# Nanobody design against a Streptomyces OmpR/PhoB-type domain-containing protein

Target, an OmpR/PhoB-type domain-containing protein from Streptomyces: MLVARLRALARRAAAVAPPVLAGSDLSLDVAGRVCRRAGARVELTPREFAVLELLARRAGQAVSKTDLLYHAWPDEAVDPNLVEAHVSALRKKVDAAFHRKSLQTVRGIGYRLVDDRERD

Starting nanobody, numbered sequentially along the chain: QVQLQESGGGLVQAGGSLRLSCAASGSISDNDIVGWYRQAPGKQREFVAISASGDTKYAGSVKGRFTISRDNAKNTVYLQMNSLEPEDTAVYYCNVEQGAGQYWGQGTQVTVSA

Computed backbone of the complex, before any changes:
């Protein structure tokens, strides 16, 4: 599918701050640690950025809490509640503040980042 | 840069209560993530409680007994600890995630005797 190929290419080009998904207004500059939504800079804590980074790298795919834990908390005794708390904080910062619903809970699996404008 | 100082620890009998406080040197807002962690001798530091975006989460071992809260006007984070057990004996650390940083206090000792 062409859209899936474009999304895969966008993920591979993440060294320059492309949109997380083709046509999305969300971008993540991993090297510069800068997040933007609708052209506005969104300030994220290191943990929030790490969680969003993995979700963006796998945009459109469900990502387990375990994978998010290992990515964002690699050297700690961990609890899935840490992921839940940080996703809640991310939703406030990148979705609610912009009237968007791009961070989805995938029941029984984890979380997924999508371009919610495609559903309109 | 935020500096954090915990207080309220001490010696208490099993079944007792303590309230820990964490005073921050700068402003704390609702966008900040605040939490409590603990470390017993010879063990890894472990998660106890976290507050983010009006939501609170707890480790399974303390859920129903401990309550995290904050007073942003006083730049203070609290941990109310009820029905304390000897297994709760540890140094308790306050944690604040703010801006691009993560900050820890020096810790306060909680000792629960049988």
């Amino acid at each position: 599918m062409l859209v899936a190929r474009l999304r895969a290419l966008a993920r591979r080009a993440a060294a320059v701050a492309p949109p997380v998904l083709a046509g999305s207004d969300l971008s993540l500059d991993v090297a510069g640690r800068v997040c933007r939504r609708a052209g506005a800079r969104v300030e994220l804590t290191p943990r929030e950025f790490a969680v969003l980074e993995l979700l963006a790298r796998r945009a459109g795919q469900a990502v387990s809490k375990t994978d998010l834990l290992y990515h964002a908390w690699p050297d700690e005794a961990v609890d899935p509640n840490l992921v839940e708390a940080h996703v809640s904080a991310l939703r406030k910062k990148v979705d609610a503040a912009f009237h968007r619903k791009s961070l989805q809970t995938v029941r029984g699996i984890g979380y997924r980042l999508v371009d919610d404008r495609e559903r309109d | 840069q935020v500096q954090l100082q915990e207080s309220g620890g001490g010696l208490v009998q099993a079944g007792g209560s303590l309230r820990l406080s964490c005073a921050a040197s700068g402003s704390i807002s609702d966008n900040d993530i605040v939490g409590w962690y603990r470390q017993a001798p010879g063990k890894q530091r472990e998660f106890v409680a976290i507050s983010a975006s009006g939501d609170t989460k707890y480790a399974g071992s303390v859920k129903g007994r401990f309550t995290i809260s904050r007073d942003n006007a006083k730049n203070t984070v609290y941990l109310q600890m009820n029905s304390l057990e000897p297994e709760d004996t540890a140094v308790y650390y306050c944690n604040v995630e703010q801006g691009a940083g993560q900050y820890w206090g020096q810790g306060t000792q909680v000792t629960v005797s049988a």

All structures and binding outcomes here are computed predictions, not laboratory measurements.

## 1. A52P and K57F

Per the model, A52P and K57F together, both in CDR2, probably enhance recognition of the target. Ala52 rests on target Ala85, and proline extends that contact to Ala89. Phe57 gives up the lysine's salt bridge to target Glu84 but lies across Asn81, Glu84, Ala85 and Ser88. Elsewhere, binder Gln44 leaves target Ala77. Both rings plausibly suit this alanine-bearing helix face, though the pair cannot tell us which matters. Both are kept, and this mutant becomes the reference, the best design so far.

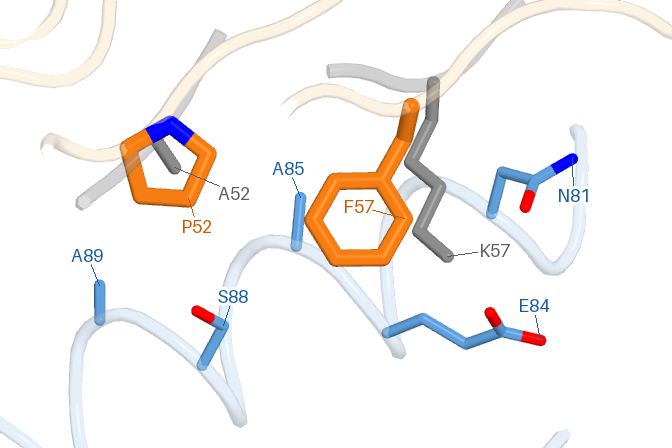
A52P and K57F beside target Asn81, Glu84, Ala85, Ser88 and Ala89, with old side chains gray, new ones orange and target residues blue. Only one of the repeated predictions is pictured each time, with dashes for its possible hydrogen bonds; the discussion ignores those that don't recur across predictions.

## 2. Y58N

All told, the Y58N mutant is predicted to bind more weakly than the reference. This CDR2 position hydrogen-bonds to target Asn81 through its backbone, with either side chain. The mutant even gains contacts, from binder Pro52 and Ser53 to target Lys92 and from binder Gly60 to target Asp79, so the contacts do not explain the loss. Tyr58 stays.

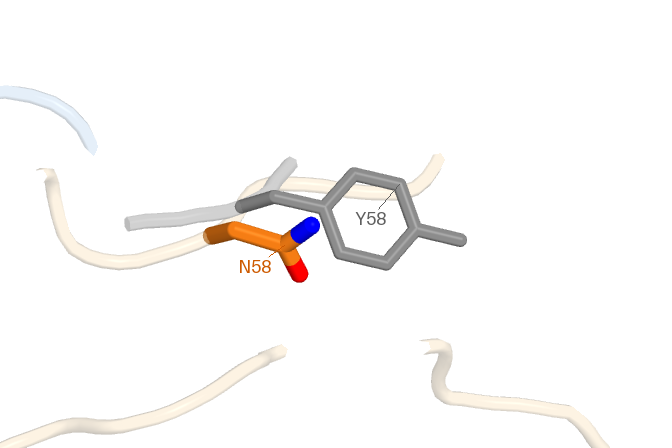
Y58N, with no target residue close enough to be drawn.

## 3. D55H

The D55H mutant is a far weaker binder than the reference in the prediction. Asp55 in CDR2 hydrogen-bonds to target Ser88, whereas histidine only grazes that serine, and binder Phe57 loses its hold on it too. The imidazole may fit poorly here and unsettle its neighbor. We keep Asp55.

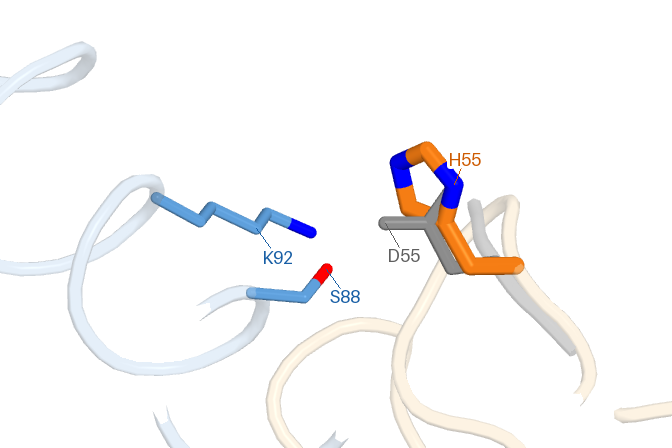
D55H near target Ser88 and Lys92.

## 4. G54T

G54T modifies the CDR2 loop, and the computed affinity holds about steady. Gly54 only brushes target Lys92, and threonine finds no lasting partner. There seems to be little at stake here, and the reference keeps its glycine.

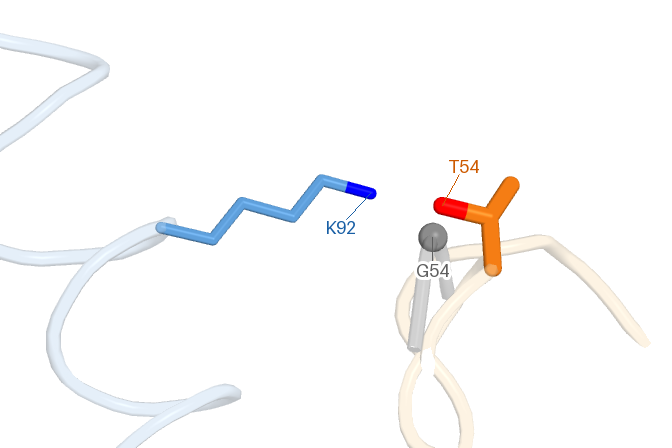
G54T near target Lys92.

## 5. Q102E

Should Q102E be made, recognition of the target is expected to improve. Gln102 in CDR3 hardly reaches target Arg47, but glutamate forms a salt bridge with it. The two side chains are nearly the same shape, so the gain most likely comes from placing a negative charge by the guanidinium. Glu102 joins the reference.

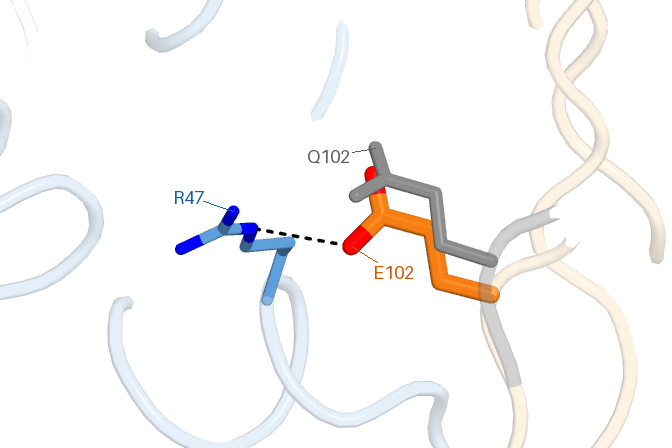
Q102E beside target Arg47.

## 6. P52G and E102N

With P52G and E102N, predicted binding weakens sharply. In CDR2, glycine loses the proline's packing on target Ala85 and Ala89 and just skims Ser88. In CDR3, the shorter, neutral asparagine gives up the salt bridge to target Arg47. Two separate contact points go at once, so we cannot divide the damage between them. Neither swap is kept.

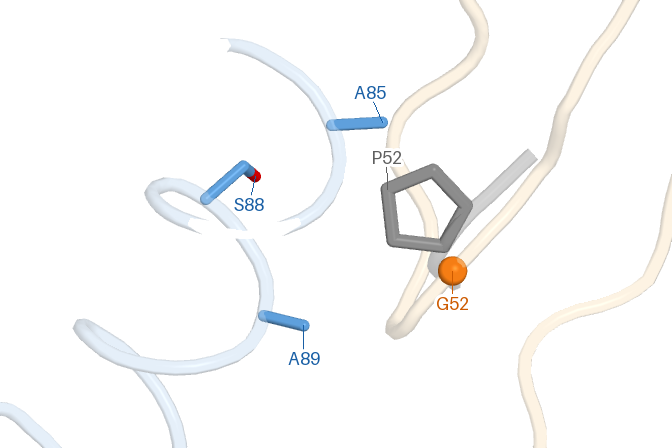
P52G near target Ala85, Ser88 and Ala89.

## 7. P52S

Per the model, P52S on its own probably impairs recognition. Serine still sits on target Ala85 and hydrogen-bonds to its backbone, but no longer covers Ala89. Binder Asn31 also loses its backbone hydrogen bond and packing with target Lys93, while binder Tyr37 picks up target Leu82. I infer that proline's nonpolar ring, and perhaps its rigidity, serves this helix better than an extra polar bond does. Pro52 stays.

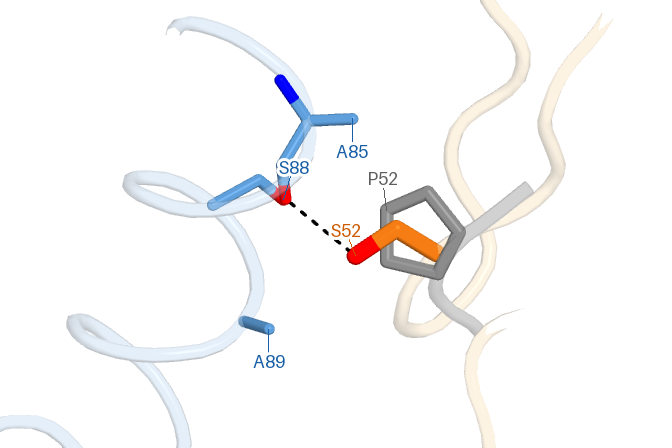
P52S near target Ala85, Ser88 and Ala89.

## 8. G54S

All told, the G54S mutant is modelled to bind much as the reference does. Like threonine, serine trades the glycine's faint touch on target Lys92 for no stable contact, although binder Ser53 now leans on that lysine. The position appears to accept small polar residues without benefit, and Gly54 remains.

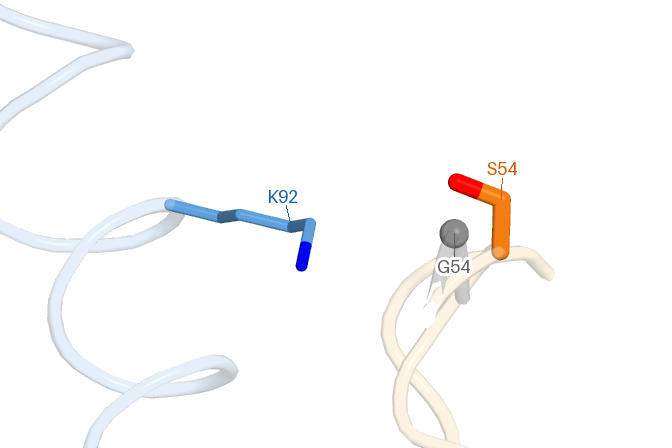
G54S near target Lys92.

## 9. G99Y

The G99Y mutant is predicted to be a stronger binder than the reference. Gly99 in CDR3 passes loosely over the target from Glu43 to Pro46. Tyr99 lies against target Glu43, hydrogen-bonds to Arg41 in the same loop, and makes a backbone hydrogen bond to Arg33 on a strand. A large ring with a polar tip seems well matched to this charged patch, offering both surface and hydrogen bonding. Tyr99 is carried forward.

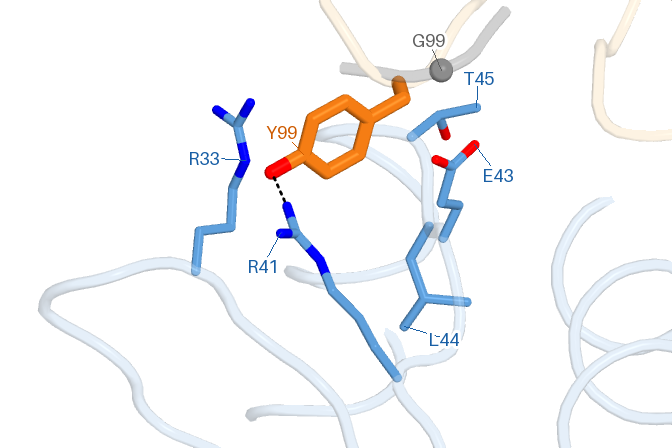
G99Y among target Arg33, Arg41, Glu43, Leu44 and Thr45.

## 10. F57K

F57K restores the original lysine, and the computed affinity is essentially unchanged. Phe57 covers target Glu84, Ala85 and Ser88, while lysine runs along Asn81, Glu84 and Ala85 and recovers its salt bridge to Glu84. The two look like equivalent solutions. That points to Pro52 as the likelier source of the first mutant's gain, although the background has changed since then. The reference retains Phe57.

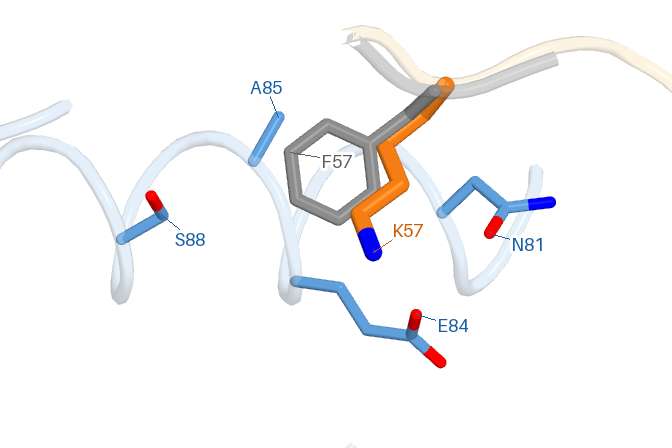
F57K beside target Asn81, Glu84, Ala85 and Ser88.

## 11. S53R

Should S53R be made, predicted recognition continues much as before. Ser53 in CDR2 holds target Lys92 by a backbone hydrogen bond. Arginine preserves that bond and adds packing on the lysine, and binder Asp55 gains a salt bridge to it as well. These additions bring no evident benefit, perhaps because exposed contacts compete with water. Ser53 stays.

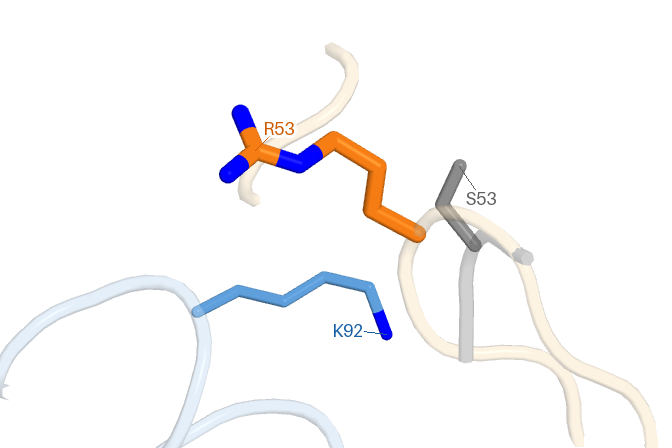
S53R beside target Lys92.

## 12. Q98Y

With Q98Y, modelled binding holds steady. Glutamine and tyrosine alike make only glancing contact with target Thr45 and Pro46 from this CDR3 position. Unlike the tyrosine next door at 99, this one finds nothing to engage, so its bulk presumably goes unused. The swap is dropped.

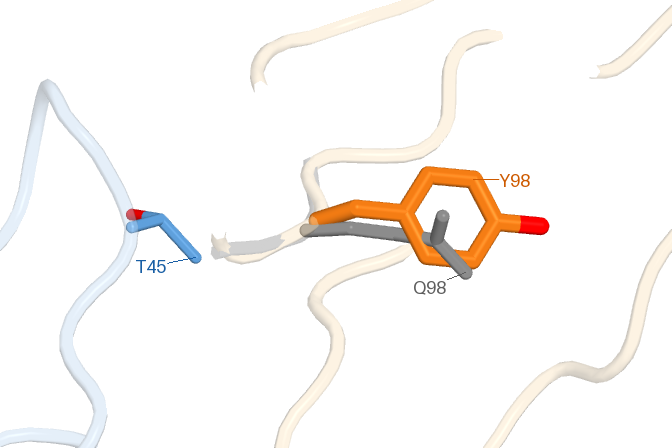
Q98Y near target Thr45.

## 13. F57H

Per the model, F57H probably leaves recognition intact. The smaller, more polar ring still lies on target Glu84 and Ala85 but lets go of Ser88. Phenylalanine, lysine and histidine all cover those first two residues and fare alike, which suggests that coverage matters more than the exact chemistry. Phe57 remains.

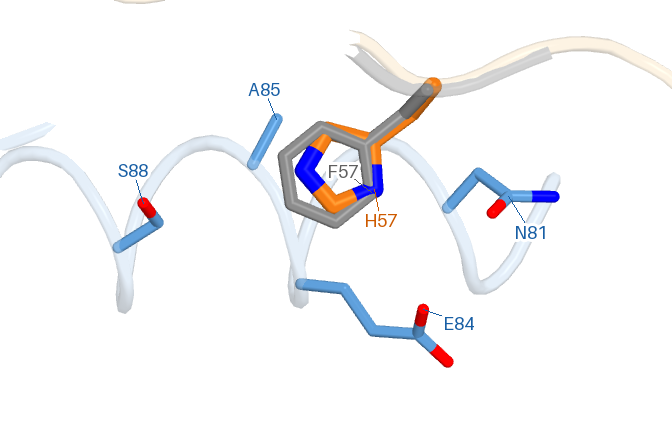
F57H beside target Asn81, Glu84, Ala85 and Ser88.

## 14. S53Y

All told, the S53Y mutant is expected to bind about as well as the reference. The backbone hydrogen bond to target Lys92 survives, and the ring adds no contact. As with arginine, the main chain appears to do the work, so we stay with Ser53.

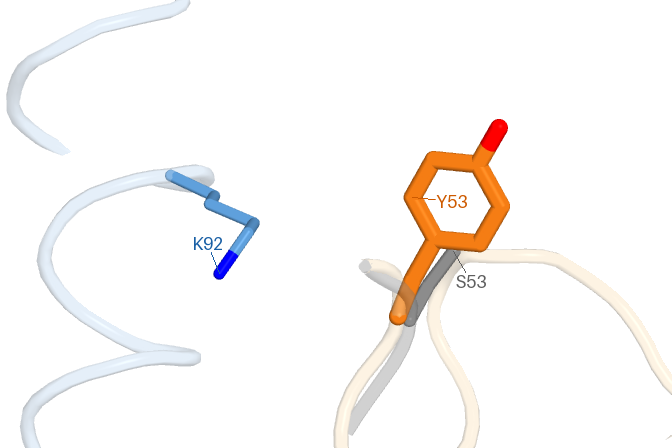
S53Y beside target Lys92.

## 15. E97S

The E97S mutant is computed to be a weaker binder than the reference. Glu97 in CDR3 hydrogen-bonds to target Thr45 and His86 and nestles against both, along with Arg47. It thus bridges two stretches of the target that are distant in sequence. Serine keeps only a trace of contact with Thr45, presumably because it lacks both the reach and the carboxylate. Glu97 stays.

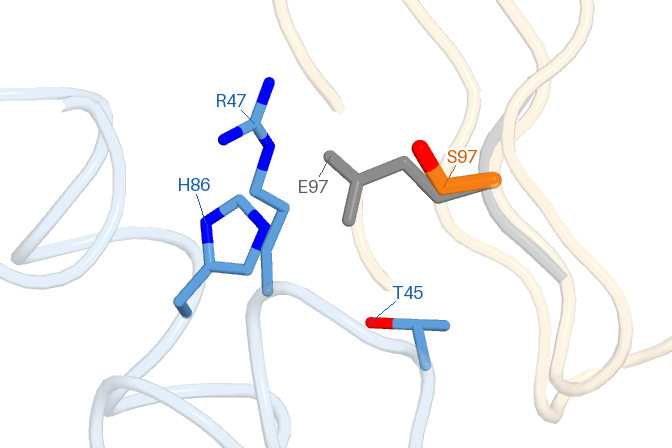
E97S among target Thr45, Arg47 and His86.

## 16. S53E and D55I

S53E and D55I modify CDR2 together, and the predicted affinity scarcely moves. Glu53 keeps the backbone hydrogen bond to target Lys92, with no salt bridge. Ile55 loses the hydrogen bond to target Ser88, and binder Ile50 comes off target Ala85. Since D55H breaks the same Ser88 bond, that loss alone is unlikely to explain its large penalty. Histidine may be a particularly poor fit, or Glu53 may compensate here in a way the contacts do not show. Neither swap is adopted.

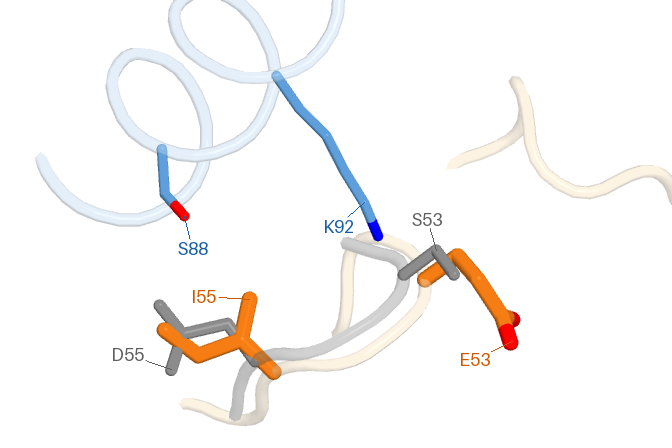
S53E and D55I near target Ser88 and Lys92.

## 17. Y58S

Should Y58S be made, recognition is expected to continue largely unaltered. The backbone hydrogen bond to target Asn81 persists, as it does with tyrosine and asparagine. The aromatic ring therefore seems dispensable, and its removal cannot by itself account for the Y58N penalty. The reference keeps Tyr58.

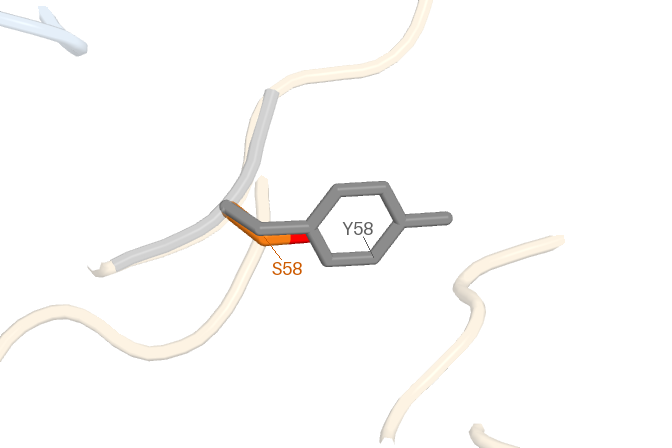
Y58S, with no target residue near enough to appear.

## 18. E97T

With E97T, predicted binding weakens greatly. The mutant cannot be placed on the target with any confidence, so there are no new contacts to read. Like serine, threonine is probably too short to replace the glutamate's bonds to target Thr45 and His86. Its branching might also disturb CDR3, but that is conjecture. Glu97 is retained.

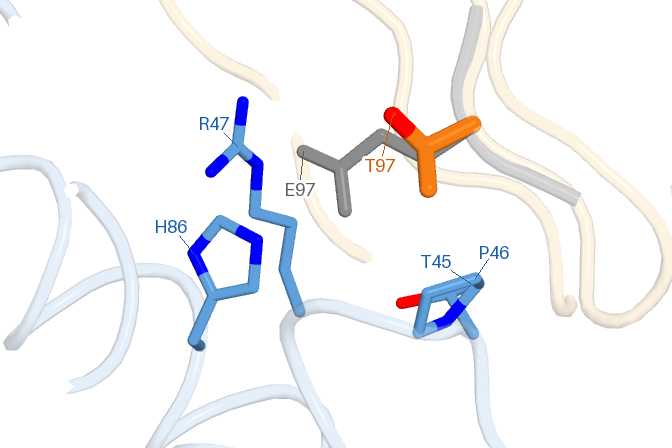
E97T laid onto the reference's pose, near target Thr45, Pro46, Arg47 and His86.

## The best design

The best design is mutant 9, which carries A52P, K57F, Q102E and G99Y. It is predicted to bind far better than the starting nanobody, with a confidently modelled interface.

Final sequence: QVQLQESGGGLVQAGGSLRLSCAASGSISDNDIVGWYRQAPGKQREFVAISPSGDTFYAGSVKGRFTISRDNAKNTVYLQMNSLEPEDTAVYYCNVEQYAGEYWGQGTQVTVSA

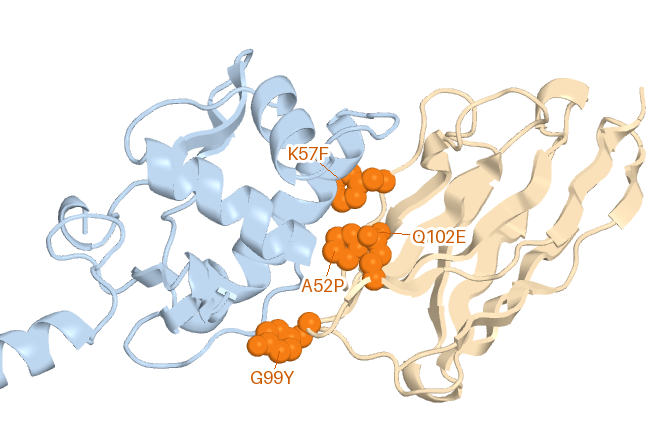
The final complex, with the target pale blue, the binder pale orange and the side chains that differ from the start as orange spheres.

## What this target wants from a binder

The predictions favor a binder that covers the target helix from Asn81 to Lys93 while CDR3 engages the polar region around Arg47. In CDR3, they favor glutamate at 97 to link target Thr45 and His86, glutamate at 102 to pair with Arg47, and tyrosine at 99 to reach Arg33, Arg41 and Glu43.

On the helix, they favor proline at binder position 52, over target Ala85 and Ala89. Position 57 takes any of phenylalanine, lysine or histidine across target Glu84 and Ala85. Binder Ile33, Phe47 and Ile50 supply further nonpolar packing, around target His86, Leu82 and Ala85 respectively, and Asn31 meets target Lys93, though none of these four is varied here.

Binder positions 53 and 58 bond through the backbone, and positions 54 and 98 hardly engage the target, so no swap tried at these sites brings a predicted gain. Aspartate is a safe choice at 55, though apparently not an essential one. The predictions argue against short side chains at 97, serine at 52, glycine at 52 combined with asparagine at 102, histidine at 55 and asparagine at 58.